# Designing a nanobody against a DUF2533 domain-containing protein

The target is a DUF2533 domain-containing protein from Bacillales.

Target sequence: MSVHKDLINHAANQNKTYQVFQELDQQRENYIEEAVELCKQGLPFSTDKINEVTNRMNKINLRFVPTRKNVTIEMVREYVKSLTNQQ

Starting nanobody, numbered sequentially along the chain: QVQLVESGGGLVQAGGSLRLSCAASGSVKHILSMGWYRQAPGKQRELVATIFSSGTIVYADSVKGRFTISRDNAKNTVYLQMNSLKPEDTAVYYCRHLESKNGILIDYWGQGTQVTVSS

Computed backbone of the complex, before any changes:
Amino acid sequence: MSVHKDLINHAANQNKTYQVFQELDQQRENYIEEAVELCKQGLPFSTDKINEVTNRMNKINLRFVPTRKNVTIEMVREYVKSLTNQQ
Amino acid sequence: QVQLVESGGGLVQAGGSLRLSCAASGSVKHILSMGWYRQAPGKQRELVATIFSSGTIVYADSVKGRFTISRDNAKNTVYLQMNSLKPEDTAVYYCRHLESKNGILIDYWGQGTQVTVSS
């Protein structure tokens, strides 16, 4: 029946959308880790790639998934500082 | 445990070239970066070049235009082509792999290979 088919297709589309979100989340994590490593070395770094991915993730319509915050240069610097204080 | 094995060091005349290789033995997963550092006598270890899994490449200013980093991901091997070598490039060169595991960065270092550039 048409209605039943539409419900199955809706569920499949939500699963595909969640997989895309997960892939973007992994990509965002990789860019964050790159920025952190560059910062640790005292090298120039940017958060632009992180935030491009963040913006793409936040445009995905998923239930029960909170939005991600942009990452600032200051956030990366403070995080790296906290690592050196932890021993 | 992962071990990094450097090769390709040696003695070379100024203006010459060397190619360093670093291969990982063992299973390395989720490599964030591979790179080269060097330490001259009486100096601190310094970055020479790093290549990130994203394709981002960083060089120290002192080697830009002369050195080229590259990788073979299938072999978990990183290379450093060193051209137009100068006596000030003389140092022990160390390979570094940085693994990212659940947000934790794990360093692997090689034992080092000597590069000596005579004038």

All structures and binding changes here are computed predictions, not measurements.

## Trial 1

L32K + S54L + T56I + S100P alters all three binder loops. Leu32 in CDR1 rests against target Glu33, Ser54 and Thr56 in CDR2 hydrogen-bond to target Glu34, and Ser100 in CDR3 hydrogen-bonds to Glu33.

The variant ranks worse than the start, with no reliable placement on the target. Removing hydroxyls that bond to glutamates is a plausible cause, though no single replacement can be blamed.

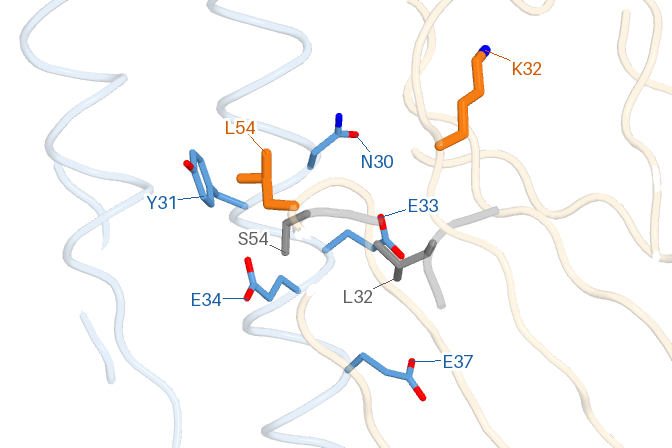
S54L and L32K near target Asn30, Glu33 and Glu34, with old side chains gray, new ones orange and target residues blue. Each close-up shows one of several predicted models, with close polar atoms joined by dashes; some don't hold up in repeat predictions, and the text doesn't count them.

## Trial 2

F52I + S100P + G103P is also made on the starting design. Binder Phe52 in CDR2 lies across target Glu34, Glu37 and Leu38. In CDR3, Ser100 bonds to target Glu33, which Gly103 only grazes.

The result is a predicted loss, and the binding mode is uncertain. Isoleucine lacks the ring's broad face, and the prolines may force CDR3 into an unsuitable shape.

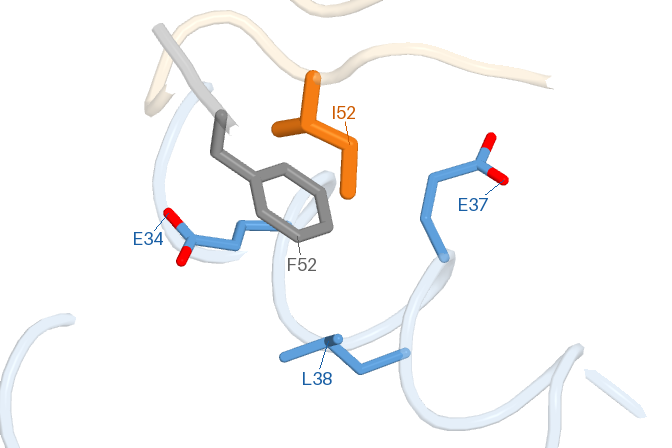
F52I beside target Glu34, Glu37 and Leu38.

## Trial 3

G103Y puts an aromatic side chain on the binder's CDR3, where glycine makes only faint contact with target Glu33.

The modelled interface improves greatly, and this becomes the best design so far. Tyr103 lies against target Glu29, Ile32 and Glu33, with a backbone hydrogen bond to Glu29. Binder Ser100 switches its bond from Glu33 to Glu29, Asn102 gains a backbone bond to Glu29, and Leu32 meets target Asn30. The ring probably covers helix surface that glycine leaves bare, helping the loop settle.

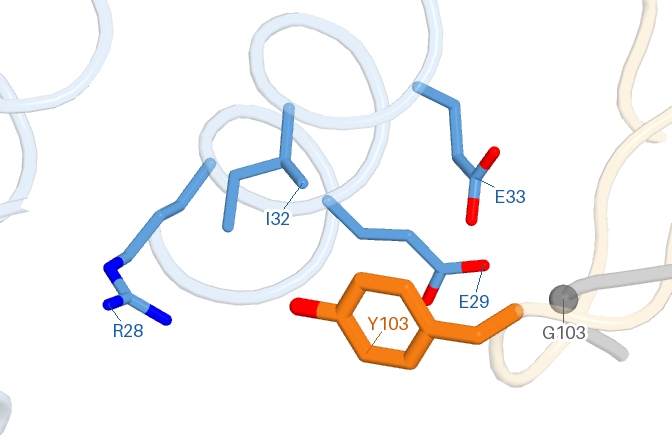
G103Y with target Glu29, Ile32 and Glu33.

## Trial 4

N102Y replaces the neighboring binder residue in CDR3, Asn102, whose backbone hydrogen-bonds to target Glu29.

A large predicted loss follows, and no dependable complex emerges. Tyrosine could in principle make the same backbone bond, so the contacts do not explain the result.

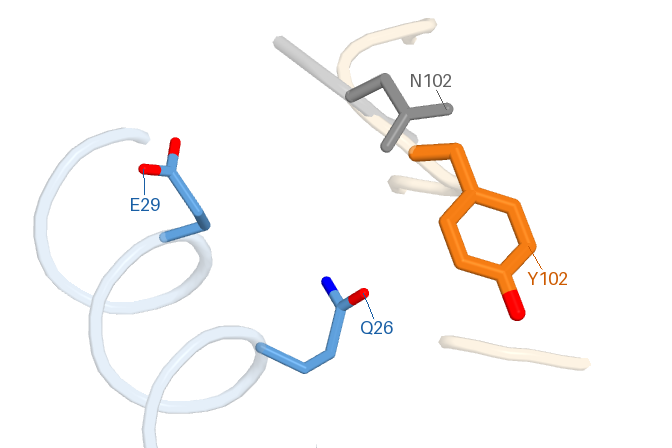
N102Y near target Gln26 and Glu29.

## Trial 5

F52E introduces an acid into the binder's CDR2, in place of the ring covering target Glu34, Glu37 and Leu38.

This is predicted to be severely damaging, and the nanobody's position becomes uncertain. The replacement probably both sacrifices nonpolar contact and sets a negative charge among the target's glutamates.

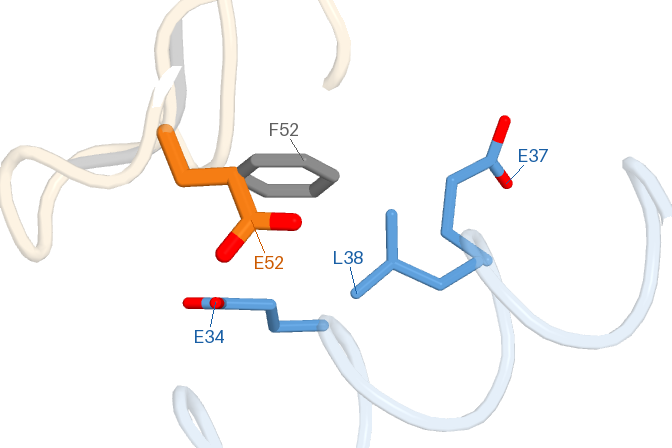
F52E overlaid on the earlier pose, with target Glu34, Glu37 and Leu38.

## Trial 6

V58A + S100A + L105F is made on the Tyr103 design. Binder Val58 in CDR2 brushes target Leu38 and Leu43. In CDR3, Ser100 hydrogen-bonds to target Glu29 and Leu105 leans on Glu33.

The combination ranks better and is carried forward. Ala58 remains peripheral, Ala100 sits against Glu33, and Phe105 reaches target Val36 as well as Glu33. The backbone bond of binder Tyr103 moves from Glu29 to Glu33, while Leu32 leaves target Asn30. Wider nonpolar coverage may explain the predicted gain, but the replacements share the credit.

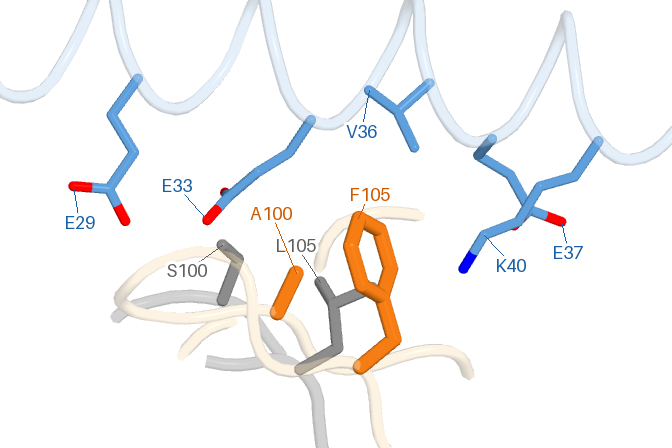
L105F and S100A near target Glu29, Glu33 and Val36.

## Trial 7

S54D + T56V + Y103L changes binder CDR2 and CDR3. Ser54 and Thr56 both hydrogen-bond to target Glu34, with Ser54 also touching Tyr31. Tyr103 covers target Glu29, Ile32 and Glu33 and bonds to Glu33 through its backbone.

The variant ranks far worse and has no convincing docked arrangement. Asp54 may repel Glu34, valine cannot replace threonine's bond, and leucine probably covers less than the tyrosine ring.

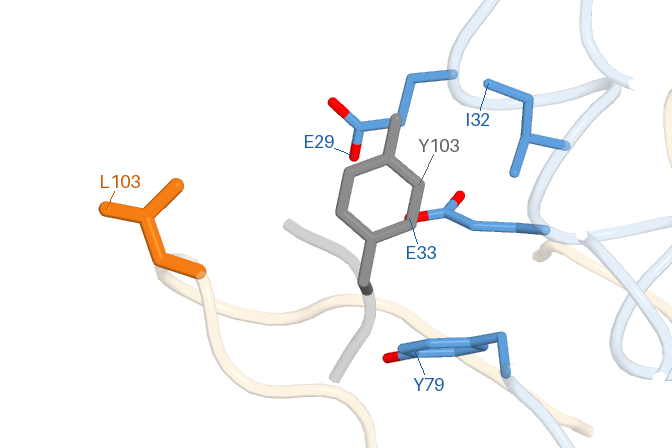
Y103L overlaid on the earlier pose, with target Glu29, Ile32, Glu33 and Tyr79.

## Trial 8

L32N makes a binder CDR1 position polar. The leucine there lies against target Glu33 and Glu34.

The modelled interface deteriorates. Asn32 hydrogen-bonds to target Glu33 and the backbone of Asn30, and binder Leu47 and Leu98 pick up contacts with target Gln41 and Glu33, respectively. However, binder Tyr103 loses its hold on Ile32 and Glu33, and binder Arg96 comes near the like-charged target Lys40. The new bonds apparently fail to pay for these disturbances.

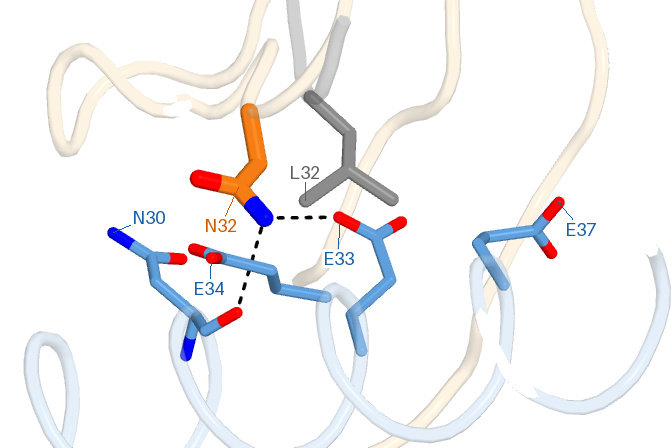
L32N among target Asn30, Glu33 and Glu34.

## Trial 9

In T56Y + N102Y + I104R + D107E, the CDR2 replacement removes binder Thr56, which touches and hydrogen-bonds to target Glu34. In CDR3, the backbone of Asn102 bonds to target Glu29 and Glu33, while Ile104 and Asp107 have no lasting target contact.

The set brings a predicted gain and becomes the best design so far. Tyr56 rests on target Leu38, Tyr102 keeps the backbone bonds, and Arg104 and Glu107 make no steady contact. Binder Tyr103 now also touches target Tyr79 and forms a backbone hydrogen bond with it.

The added aromatic contacts may account for the gain, although no replacement is isolated. N102Y, damaging alone in trial 4, is tolerated here, so its effect seems to depend on the surrounding sequence.

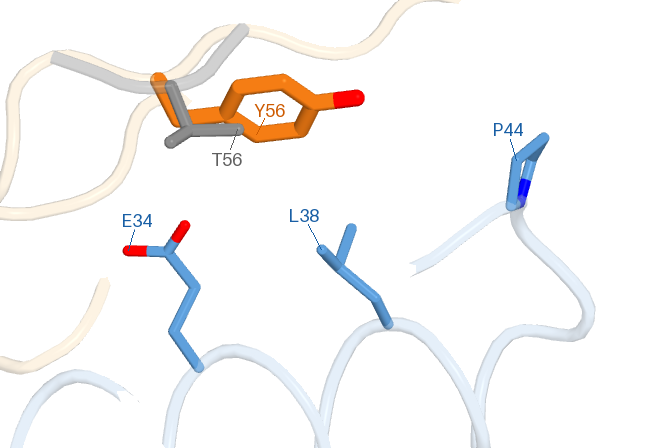
T56Y near target Glu34, Leu38 and Pro44.

## Trial 10

L98A shortens a side chain in the binder's CDR3 that presses against target Glu37.

The predicted loss is large, and the model cannot settle on a complex. Glutamate has a nonpolar stem beneath its charged tip, and alanine is probably too short to cover it. Leucine may also help support the loop.

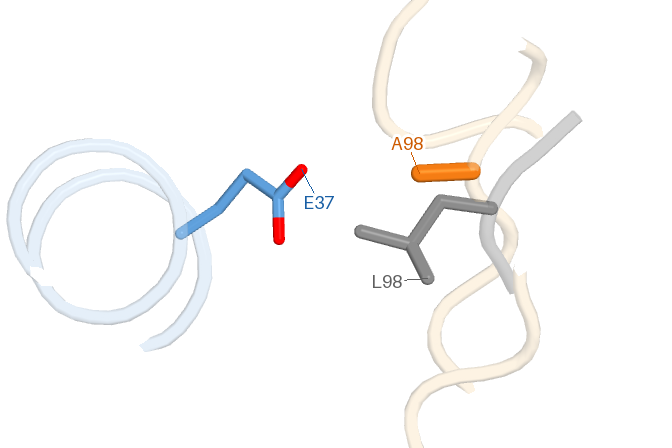
L98A beside target Glu37.

## Trial 11

S53Y + R96Q + K101Y replaces polar binder residues. Ser53 in CDR2 hydrogen-bonds to target Asn30. In CDR3, Arg96 forms a salt bridge with target Glu37, and Lys101 skims Gln26, Glu29 and Glu33.

This ranks far worse, and the nanobody docks differently. Tyr53 has no steady partner, while Gln96 and Tyr101 merely graze target Lys69 and Tyr79, respectively. Losing positive charge, including the salt bridge, may weaken the preference for the original acidic site.

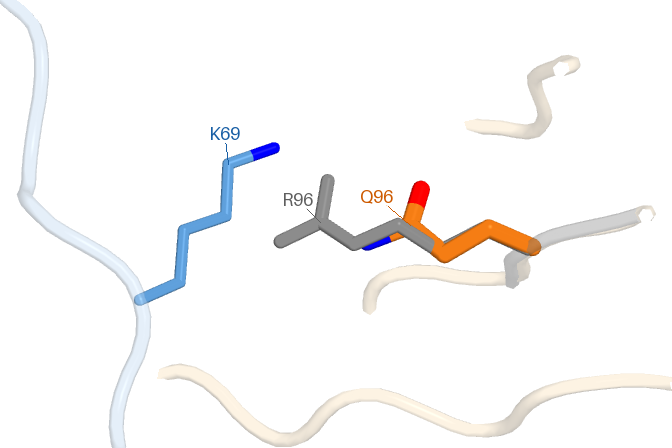
R96Q near target Lys69, with the old binder overlaid on the new pose.

## Trial 12

Y102P changes the binder CDR3 residue whose backbone hydrogen-bonds to target Glu29 and Glu33.

The replacement is predicted to be highly damaging, with no trustworthy binding mode. Proline has no backbone NH to donate and restricts the chain's angles, so it probably disrupts the loop's approach to these glutamates.

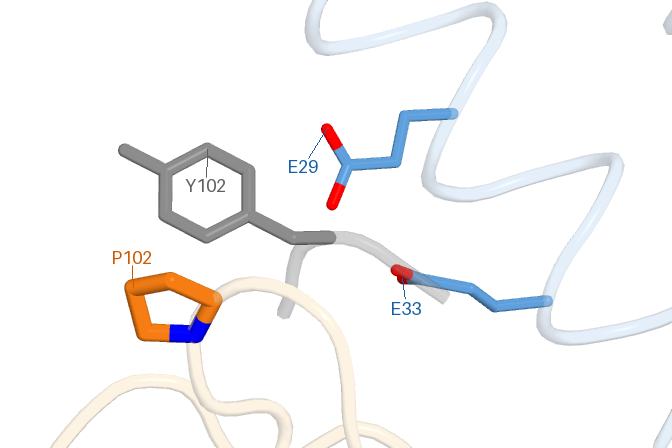
Y102P overlaid on the earlier pose, with target Glu29 and Glu33.

## Trial 13

S54G + R96M + L98V + A100G trims or neutralizes several binder side chains. Ser54 in CDR2 bonds to target Glu34. In CDR3, Arg96 pairs with target Glu37, Leu98 lies against it, and Ala100 meets Glu33.

A steep predicted loss results, leaving the complex poorly defined. A hydrogen bond, a salt bridge and nonpolar bulk are removed together, and the glycines may loosen the loops. Their separate costs are unknown.

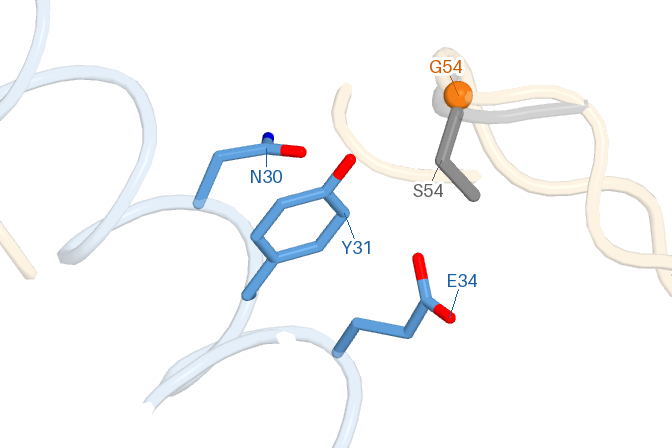
S54G overlaid on the earlier pose, with target Asn30, Tyr31 and Glu34.

## Trial 14

L32K + Y56M + F105K touches each binder loop. Leu32 contacts target Glu33 and Glu34, Tyr56 contacts Leu38, and Phe105 contacts Glu33 and Val36.

The design ranks much worse and cannot be placed reliably. Lysines might seem suited to an acidic target, but here their charge apparently cannot make up for the loss of a leucine and two aromatic rings.

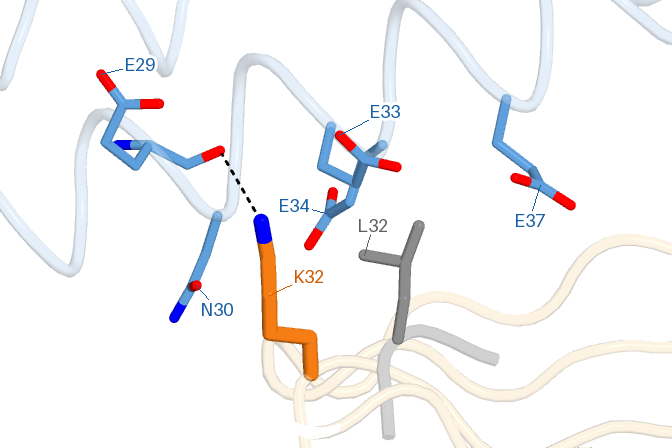
L32K near target Asn30, Glu33 and Glu34.

## Trial 15

L32M + S54F + A58M alters binder CDR1 and CDR2. Leu32 rests on target Glu33 and Glu34, Ser54 hydrogen-bonds to Glu34, and Ala58 lightly contacts Leu43.

The modelled interface deteriorates sharply, and no clear arrangement remains. Phenylalanine cannot make serine's bond, and the added bulk may crowd the target helix. Which replacement matters most is unresolved.

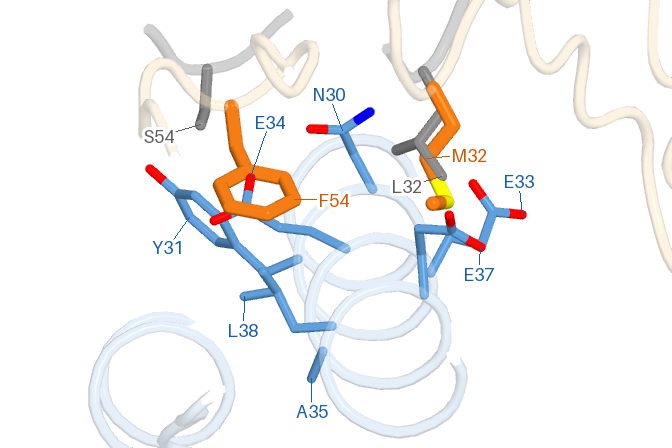
S54F and L32M overlaid on the earlier pose, near target Tyr31, Glu33 and Glu34.

## Trial 16

A100E places an acid in the binder's CDR3, where alanine sits against target Glu33.

The variant ranks far worse, with its docking left in doubt. Both serine and alanine fit here in earlier designs, which suggests that glutamate is too large, is repelled by Glu33, or both.

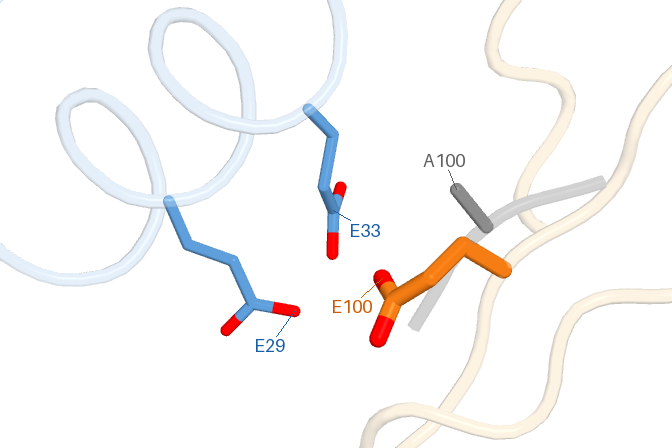
A100E overlaid on the earlier pose, with target Glu29 and Glu33.

## Trial 17

A58Y + R96I + Y102I spans binder CDR2 and CDR3. Ala58 brushes target Leu43, Arg96 forms the salt bridge to Glu37, and the Tyr102 backbone bonds to Glu29 and Glu33.

The outcome is a large predicted loss without a well-defined complex. Removing the salt bridge is one likely contributor. Bulk at position 58 or a branched side chain at 102 could also interfere.

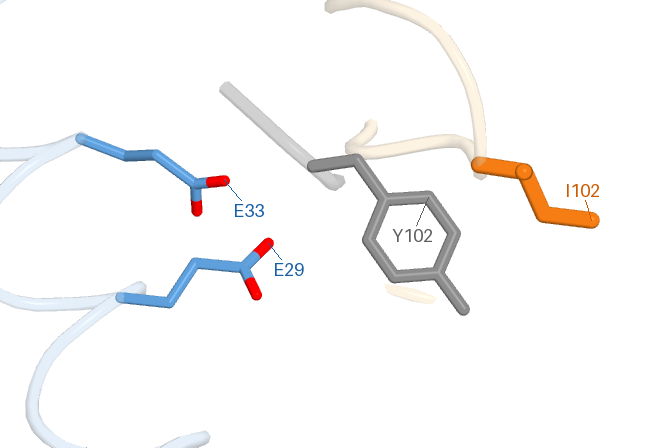
Y102I overlaid on the earlier pose, with target Glu29 and Glu33.

## Trial 18

F52N + A100K + Y102R makes the binder more polar. Phe52 in CDR2 covers target Glu34, Glu37 and Leu38. In CDR3, Ala100 touches target Glu33, and Tyr102 makes backbone bonds to Glu29 and Glu33.

The set is predicted to be very damaging, and the nanobody adopts another orientation. Asn52 bonds to the backbone of target Pro44. Lys100 forms a salt bridge with Glu33, touches Glu34 and bonds to the Asn30 backbone, while Arg102 finds no steady partner. These polar contacts apparently cannot substitute for the original close fit.

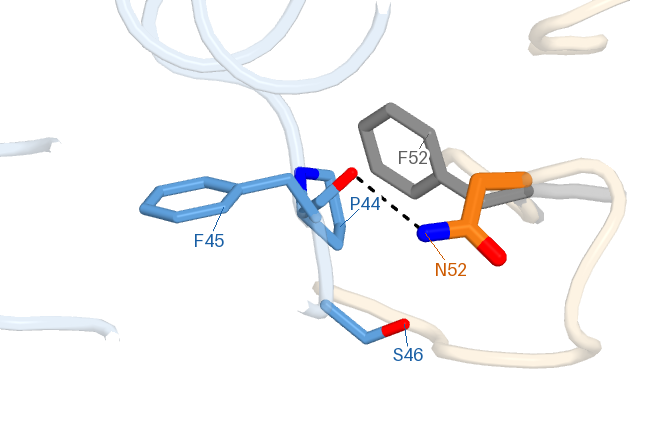
F52N near target Pro44, Phe45 and Ser46, with the old binder overlaid on the new pose.

## Trial 19

S53D + Y56H + F105L changes binder Ser53 and Tyr56 in CDR2, which bond to target Asn30 and rest on Leu38, respectively. It also replaces Phe105 in CDR3, which covers target Glu33 and Val36.

This ranks far worse, and the model finds no secure placement. Asp53 adds negative charge near an acidic surface, and the other replacements may reduce nonpolar coverage. Leu105 is compatible with the early designs, so it may not be the main cause.

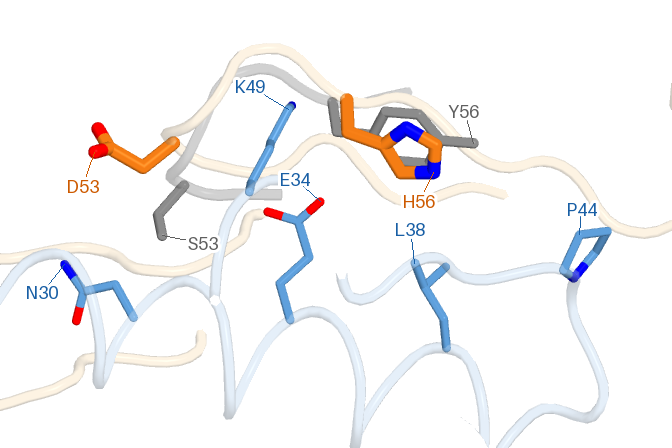
Y56H and S53D near target Asn30, Glu34 and Leu38.

## What the predictions favor

The best design overall comes from trial 9 and ranks far better than the start, with a confidently modelled interface. It carries T56Y + V58A + S100A + N102Y + G103Y + I104R + L105F + D107E.

Final sequence: QVQLVESGGGLVQAGGSLRLSCAASGSVKHILSMGWYRQAPGKQRELVATIFSSGYIAYADSVKGRFTISRDNAKNTVYLQMNSLKPEDTAVYYCRHLEAKYYRFIEYWGQGTQVTVSS

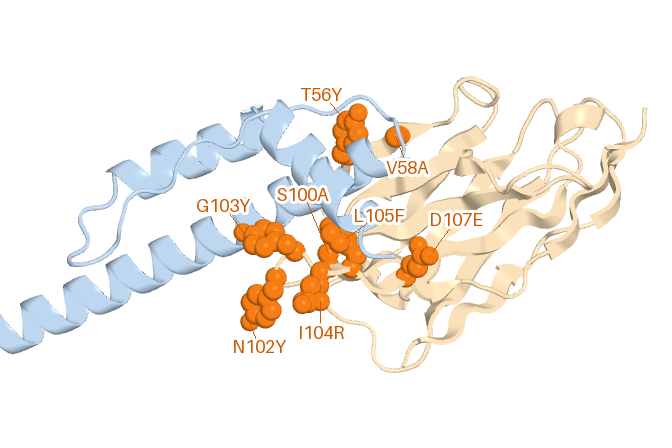
The final complex, with the target pale blue, the binder pale orange and side chains that differ from the start as orange spheres.

The predictions favor covering the target's acidic helix, from Glu29 to Leu38, with aromatic and aliphatic side chains. Binder Tyr103, lying over target Glu29, Ile32, Glu33 and Tyr79, is the only replacement shown to be advantageous alone. Single replacements also support keeping binder Phe52 over Glu34, Glu37 and Leu38, Leu98 against Glu37, and Leu32 against Glu33 and Glu34. Binder Phe105 near target Val36 and Tyr56 near Leu38 extend this coverage, though their support comes only from combinations.

The favored polar contacts pair binder Arg96 with target Glu37, Ser53 with Asn30, Ser54 with Glu34, and the backbone at 102 and 103 with the Glu29 and Glu33 region. A small residue suits binder position 100. The framework contributes too, with Tyr37 bonding to target Gln41 and Leu47 resting on Leu43.

The predictions argue against acids at binder positions 52 and 100, proline at 102, shrinking Leu98, and trading close nonpolar contact for extra hydrogen bonds or positive charge.